# Mutating a helical minibinder against YajD

The target is YajD, a putative HNH nuclease from Rhodobacterales, and the sequence used here may cover just one domain of it.

Target sequence: MAKLCGAPGCEEVARDGFPRCPDHQAEQDARRAAQKAAAQRTPQAAAARALYADPRWMRAARGFLARHPLCVDCLELGVVEPATDVDHVTPHKGDGALFWDRGNWQPLCHRCHSRKTAREVWHGG

Starting binder, an 89-residue minibinder: QEEELGRKATGEEMEELERLKREFEELKEKLLKRPELRESVEAILEHVREAEKRRERAGKGSFRALRFLARLFEVFLPWMRKEVKEAEQ

Backbone model:
């Protein structure tokens, strides 16, 4: 038996492998894309981009990773992996004080850093 | 994998660790002559020292402790070789 579209009041058949019919699935996808684009245009996002664009950032991050060469999340699991990214323990959200606070930096491999960043986006971070 | 980590290390594995350690010591001595690399080398040394202490407590035949220390050398040696080679140019 085919599943019906999950959108309220819709009597169409859901697209195979999706929770909604093709029209409502396209609307949901467009809504999600618009929300993401709007978040990227916020003053907070612009402030963050400016902080990472500072030429001092790459130099400071490189020096930090030279002094902290292993991913701390991997080490907690007993796994040795090189650190390649400087992560802000508390998300800075465009705040320069949190961004430049060396006490707020930790060394992560790229996989662990990406995983943490994804969690922070989902939880309103 | 849990079964493998709980076993005793073989003589060949212990010999390989000793070869990695000898190379590490050689490169370390060369890099410590460079003041600009001292902080990086000391950070590496702290990790190695802690792993060596863990191996002593676990017993030198512990595969788990041997594997951890060997992996540290595998991570650090490529960088150390590169830095020594660049300094010789």
């Amino acid at each position: 038996m085919a599943k019906l579209c999950g959108a309220p009041g819709c009597e169409e058949v859901a697209r195979d492998g999706f929770p909604r019919c093709p029209d409502h699935q396209a609307e949901q996808d467009a809504r999600r894309a618009a929300q993401k684009a709007a978040a990227q245009r916020t003053p907070q996002a612009a402030a963050a981009r400016a902080l990472y664009a500072d030429p001092r950032w790459m130099r400071a991050a490189r020096g930090f990773l030279a002094r902290h060469p292993l991913c701390v999340d991997c080490l907690e699991l007993g796994v040795v992996e090189p650190a390649t990214d400087v992560d802000h323990v508390t998300p800075h959200k465009g705040d320069g004080a949190l961004f430049w606070d060396r006490g707020n930096w930790q060394p992560l491999c790229h996989r662990c850093h990406s995983r943490k960043t994804a969690r922070e986006v989902w939880h309103g971070g | 994998q849990e079964e493998e980590l709980g076993r005793k290390a073989t003589g060949e594995e212990m010999e390989e660790l000793e070869r990695l350690k000898r190379e590490f010591e050689e490169l370390k001595e060369k890099l410590l002559k460079r003041p600009e690399l001292r902080e990086s080398v000391e950070a590496i040394l702290e990790h190695v020292r802690e792993a060596e202490k863990r191996r002593e407590r676990a017993g030198k035949g512990s595969f788990r402790a041997l594997r951890f220390l060997a992996r540290l050398f595998e991570v650090f040696l490529p960088w150390m070789r590169k830095e020594v080679k660049e300094a010789e140019q």

The site runs from target L65 to P82. Target L65, A66, R67 and L75 lie in helices, while P69, L70, G78, V80, E81 and P82 lie in loops. The surface is largely nonpolar, with charges at R67 and E81.

At the start, binder helix 2 lays E39 and A43 against target R67, and H47 against target L70. From binder helix 3, F68 covers target L75, G78 and V80, L72 meets V80, V75 meets V80 and P82, and F76 rests on P69 and L70. Binder R71 lies along target V80, hydrogen bonds to its backbone and forms a salt bridge with E81.

All structures and binding outcomes here are computed predictions, with nothing measured. Mutations are always in the binder. Each variant is built on and compared with the reference, the best design up to that point.

## A43S, L45D and S62A

With A43S, L45D and S62A, predicted binding is reduced. The model cannot place this variant reliably on the target. Of the mutated residues, only A43 had a stable contact, with target R67, and serine makes that position more polar. L45D puts a charge in place of a helix 2 leucine that may support the fold, while S62A lies in a loop. Their effects cannot be separated.

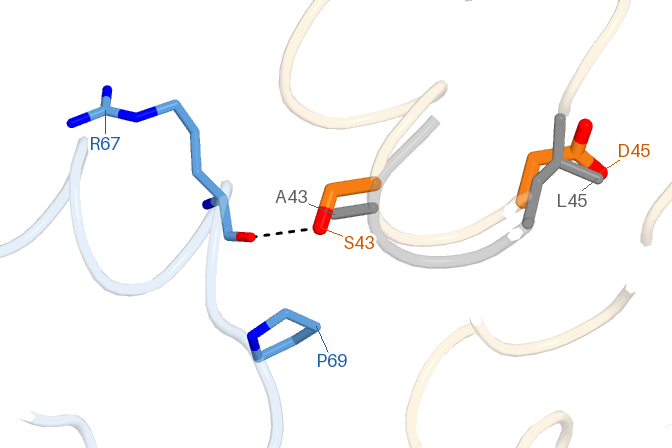
A43S and L45D are shown with target R67 and P69, with old side chains in gray, new ones in orange and target residues in blue. Each close-up shows one of several predicted models, with close polar atoms joined by dashes; only those that persist from model to model count as bonds in the text.

## E83A

E83A comes out far behind in the prediction. Binder E83, in helix 3, has no lasting contact with the target, yet with alanine there the binding mode becomes uncertain. The contacts do not explain this loss.

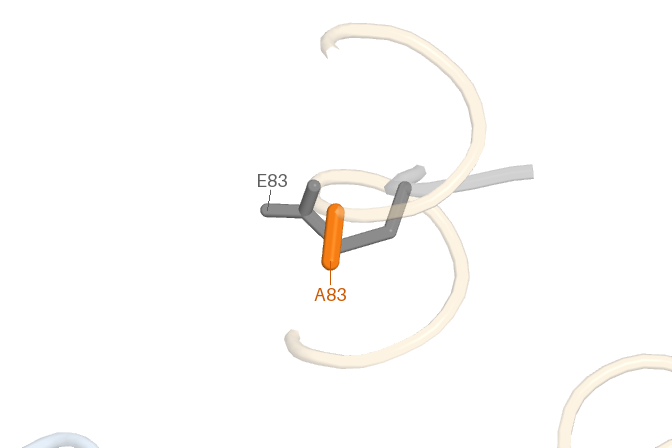
E83A is shown with no target residue near enough to draw.

## F68Y

Predicted affinity falls with F68Y. The phenylalanine covered target L75, G78 and V80, whereas tyrosine keeps only V80, and binder E39 also loses target R67. The added hydroxyl probably fits poorly on this nonpolar patch, where it finds no hydrogen bond to the target.

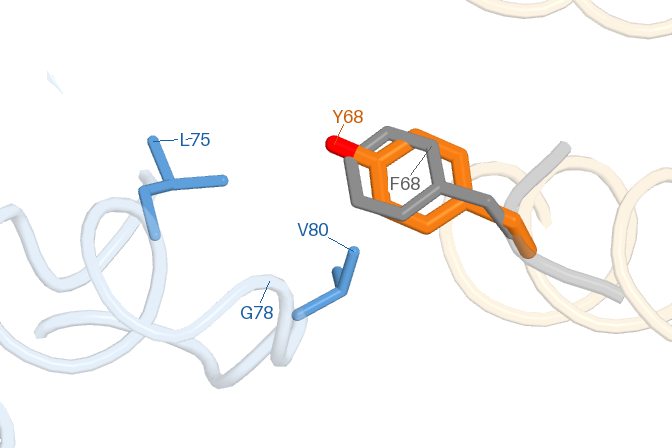
F68Y is shown beside target L75, G78 and V80.

## R55Y, L72A and E88L

R55Y, L72A and E88L together sharply reduce predicted binding. No dependable arrangement of the complex emerges. Binder L72 sat against target V80, and alanine may be too short to fill that space. R55 and E88 had no regular contacts, but their replacements could also contribute.

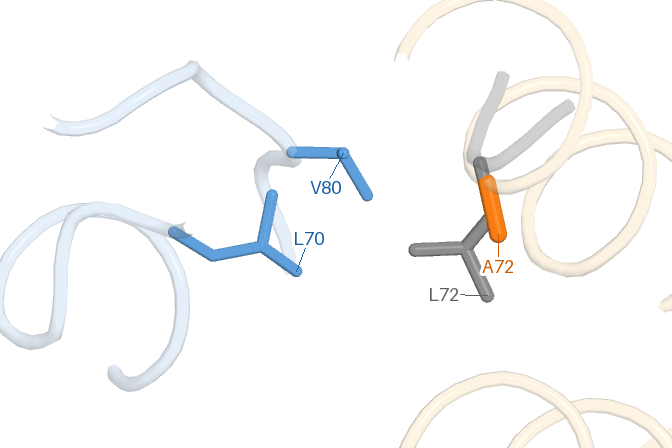
L72A is shown with target L70 and V80, with the variant overlaid on the reference pose.

## S40R, F68I and F76V

The variant with S40R, F68I and F76V lands far behind in the prediction. Its position on the target is unresolved. The aromatic rings that covered target L75, G78 and V80 and target P69 and L70 give way to smaller, branched side chains, which probably cover less surface. A long arginine also replaces a serine that only grazed target A66. No single mutation can be blamed.

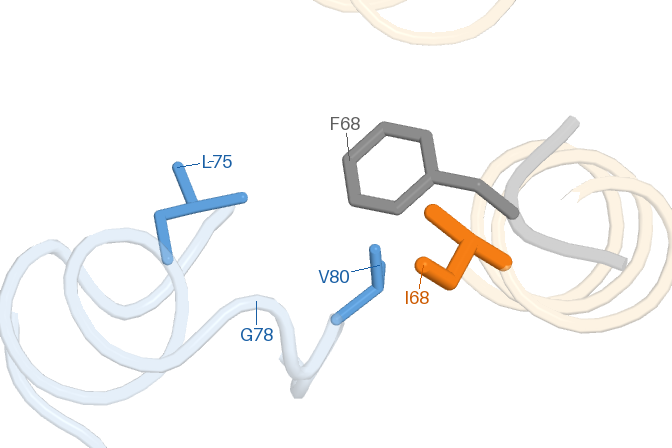
F68I is shown with target L75, G78 and V80.

## R71E, L72Y and F76K

Predicted affinity drops steeply with R71E, L72Y and F76K. The model finds no convincing complex. R71E puts a negative charge where arginine paired with target E81, L72Y brings a larger, more polar group to target V80, and F76K puts a charge where a ring met target P69 and L70. Any of these could contribute.

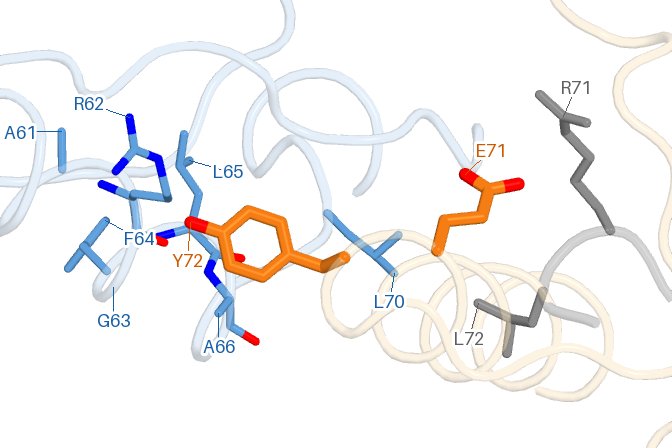
R71E and L72Y are overlaid on the reference pose, with target A61 through A66 and L70 drawn.

## A87V

A87V leaves predicted binding essentially unchanged. Neither alanine nor valine at this position near the end of helix 3 holds a contact with the target. The starting design remains the reference.

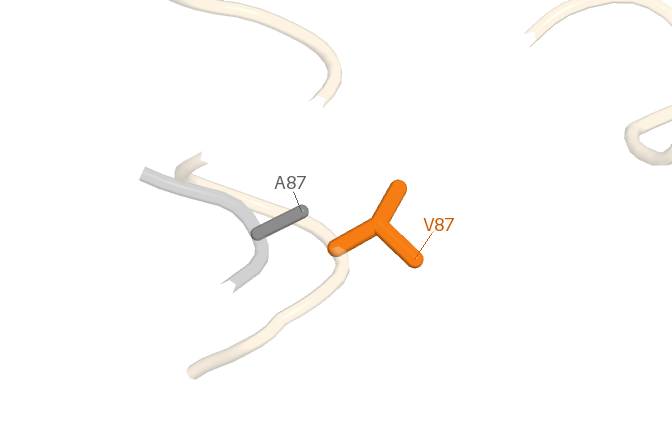
A87V is shown with no target residue within drawing range.

## E39D, R71K and L72F

With E39D, R71K and L72F, the variant comes out far behind in the prediction. It has no well-defined placement, although each mutation keeps the charge or nonpolar character of the original. Aspartate has less reach toward target R67, lysine lacks the guanidinium group that arginine offered near target V80 and E81, and phenylalanine is bulkier against V80. Shape may matter here as well as chemical class.

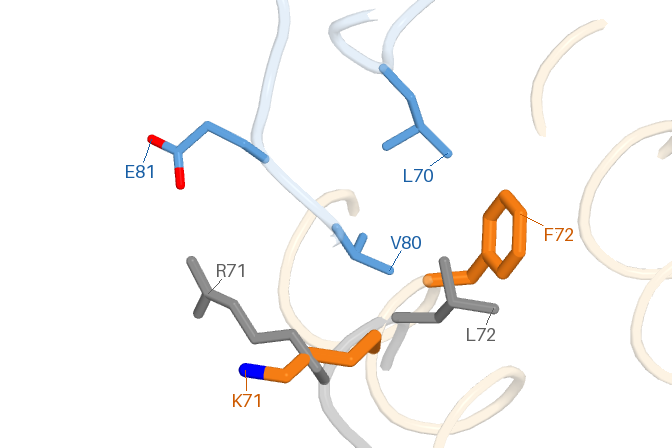
L72F and R71K are shown with target L70, V80 and E81.

## A51G

A51G greatly improves predicted binding. Neither residue at this helix 2 position makes a stable target contact, but the binder settles differently. Binder L37 now meets target R67, and binder S40 hydrogen bonds to the R67 backbone and touches target H68. The contacts of binder E39 with target R67 and binder H47 with target L70 disappear.

Glycine usually destabilizes a helix, but here losing the methyl group may let the helices adjust to the site. That indirect effect is only an inference. The A51G variant becomes the reference.

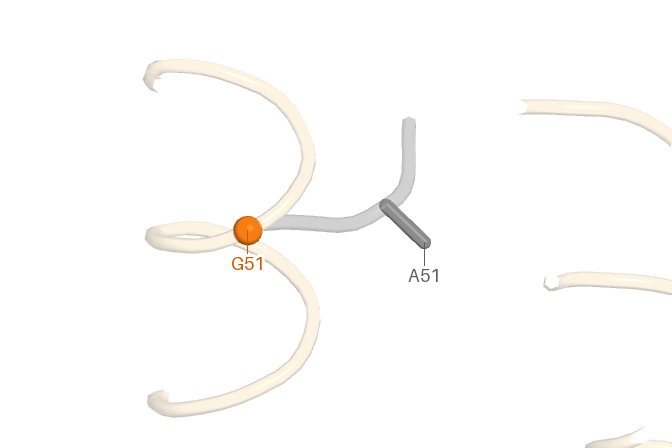
A51G is shown with the earlier binder overlaid on the new pose and no target residue close enough to draw.

## L20M, I44R and A87V

Predicted affinity rises with L20M, I44R and A87V. In the reference, binder I44 rests against target P69, L70 and L75. Arginine keeps P69, gives up the leucines and hydrogen bonds to the backbone of target A66. Its long chain can lie against proline while its polar tip reaches a backbone carbonyl.

The binder moves again. Its S40 now hydrogen bonds to the target A66 backbone and leaves R67 and H68, while its L37 also leaves R67. Binder E39 regains target R67, and binder H47 regains target L70.

Positions 20 and 87 stay out of contact, and A87V alone was neutral earlier. I44R is therefore a plausible cause, though it is not tested alone. All three mutations are carried into the new reference.

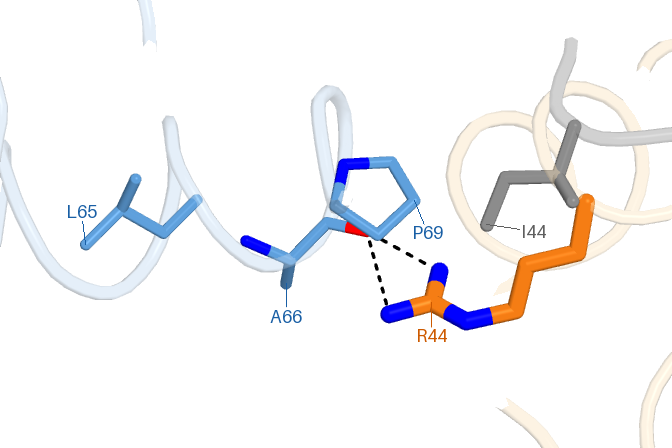
I44R is shown with target L65, A66 and P69, with the earlier binder overlaid on the new pose.

## F76L

F76L strongly reduces predicted binding. The phenylalanine lay across target P69 and L70, and with leucine the model no longer settles on a binding mode. Since leucine is also nonpolar, this single mutation suggests that the size and flat face of the ring matter.

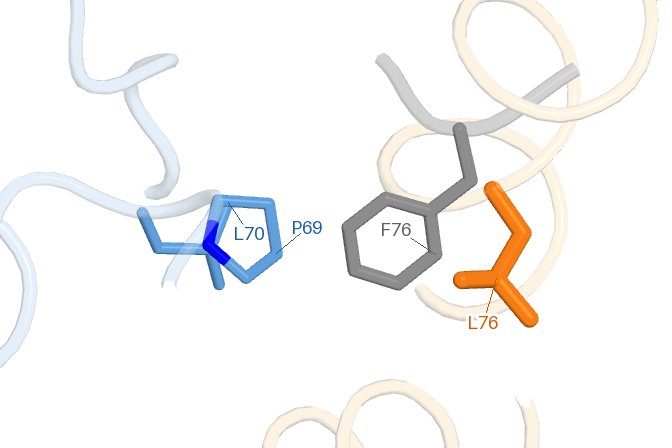
F76L is shown with target P69 and L70, with the variant overlaid on the reference pose.

## R44W

R44W comes out far behind in the prediction. Tryptophan keeps both the hydrogen bond to the target A66 backbone and the contact with P69, and binder L72 and V75 even gain contact with target L70. However, binder S40 loses its hydrogen bond to A66. The rigid ring may disturb that neighboring interaction, though the contacts account only partly for so large a loss.

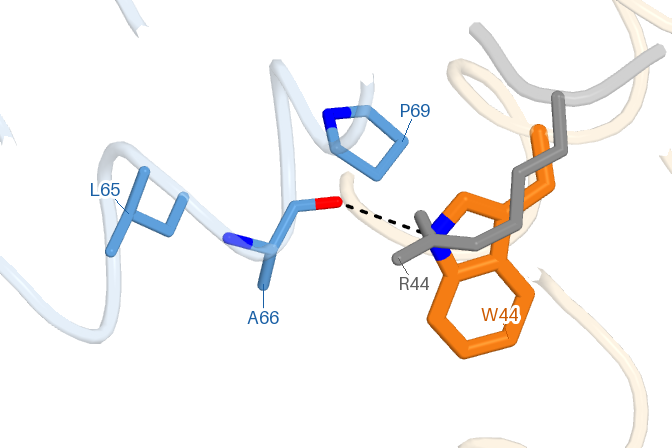
R44W is shown beside target L65, A66 and P69.

## E39Q, S40I and R44W

Predicted affinity falls a long way with E39Q, S40I and R44W. Glutamine at binder position 39 lacks the negative charge and loses target R67. Isoleucine at 40 touches target A66 and R67, but has no hydroxyl and loses the hydrogen bond to A66. W44 again retains the contacts of arginine, and binder V75 gains target L70. R44W alone already causes a large predicted loss, so the cost of the other mutations is unclear.

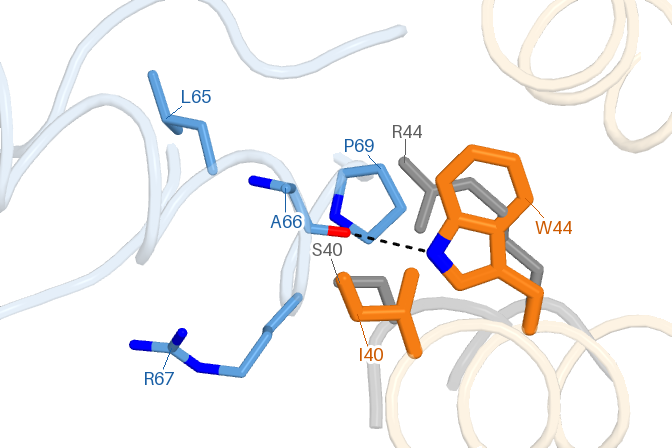
R44W and S40I are shown with target L65, A66, R67 and P69.

## R44M, R54Q and F68Y

R44M, R54Q and F68Y leave predicted binding much reduced. Methionine has no polar tip for the target A66 backbone and only brushes P69. R54Q removes a faint contact with target G78. Y68 again keeps target V80 while losing L75 and G78, as it did alone. Both helices lose interactions, and the loss may well be shared between them.

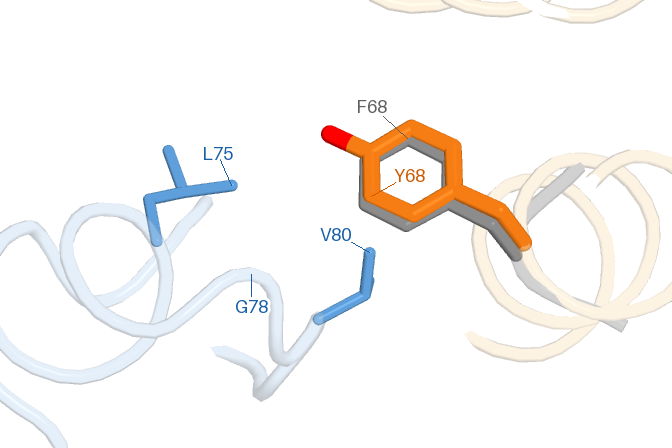
F68Y is shown with target L75, G78 and V80.

## S40E, A43F and F76V

The combination of S40E, A43F and F76V finishes far behind in the prediction. The model cannot dock it with any certainty. Glutamate cannot donate the hydrogen bond that serine gave the target A66 backbone, and phenylalanine adds bulk where alanine just grazed target R67. Valine removes the ring from target P69 and L70, which by analogy with F76L might be enough by itself.

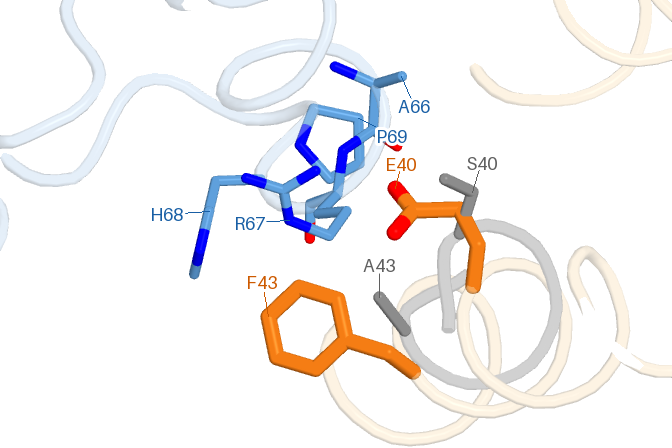
A43F and S40E are overlaid on the reference pose, with target A66, R67, H68 and P69 drawn.

## R71Y

With R71Y, predicted affinity falls sharply. The variant has no reliable position on the target. Arginine combined contact with target V80, a hydrogen bond to its backbone and a salt bridge with E81. Uncharged tyrosine cannot form the salt bridge and probably reaches the backbone less well.

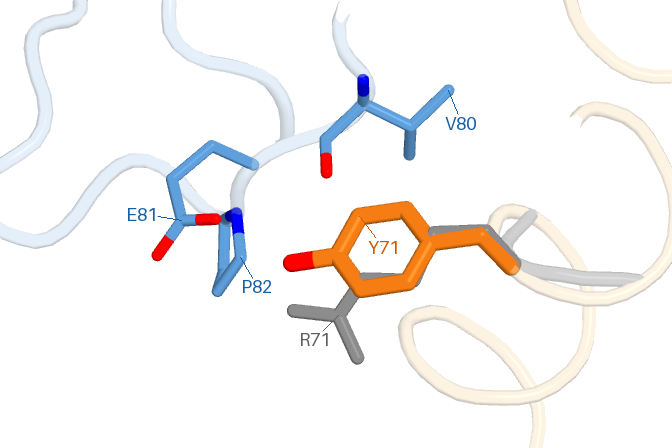
R71Y is shown with target V80, E81 and P82, with the variant overlaid on the reference pose.

## The final design and what the site favors

The best design overall carries L20M, I44R, A51G and A87V. It comes out far ahead of the start in the prediction, and its interface is modelled with confidence.

Final binder: QEEELGRKATGEEMEELERMKREFEELKEKLLKRPELRESVEARLEHVREGEKRRERAGKGSFRALRFLARLFEVFLPWMRKEVKEVEQ

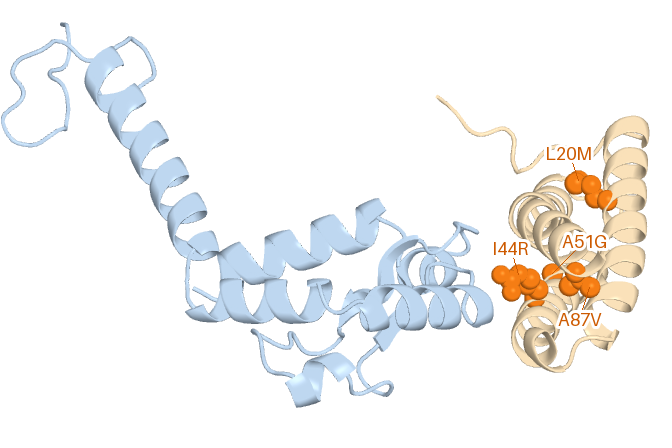
The final complex is shown with the target in pale blue, the binder in pale orange and the side chains that differ from the start as orange spheres.

On binder helix 3, the predictions favor phenylalanine at 68 against target L75, G78 and V80, phenylalanine at 76 against target P69 and L70, and arginine at 71 for the target V80 backbone and E81. Single mutations support each of these. Binder L72 and V75 add aliphatic contacts with target V80 and P82, respectively, though L72 is only mutated in combinations and V75 never.

On helix 2, the predictions favor hydrogen bond donors facing the target A66 backbone: a small serine at 40 and a flexible arginine at 44, which also lies against target P69. Binder E39 and H47 flank them, meeting target R67 and L70, but neither is tested alone. Away from the contacts, glycine at 51 is favored, apparently through its effect on how the binder sits.

The predictions argue against adding a hydroxyl at binder position 68, shrinking the ring at 76, placing large aromatics at 44 or 71, and replacing E83 with alanine, even though that residue makes no stable contact with the target.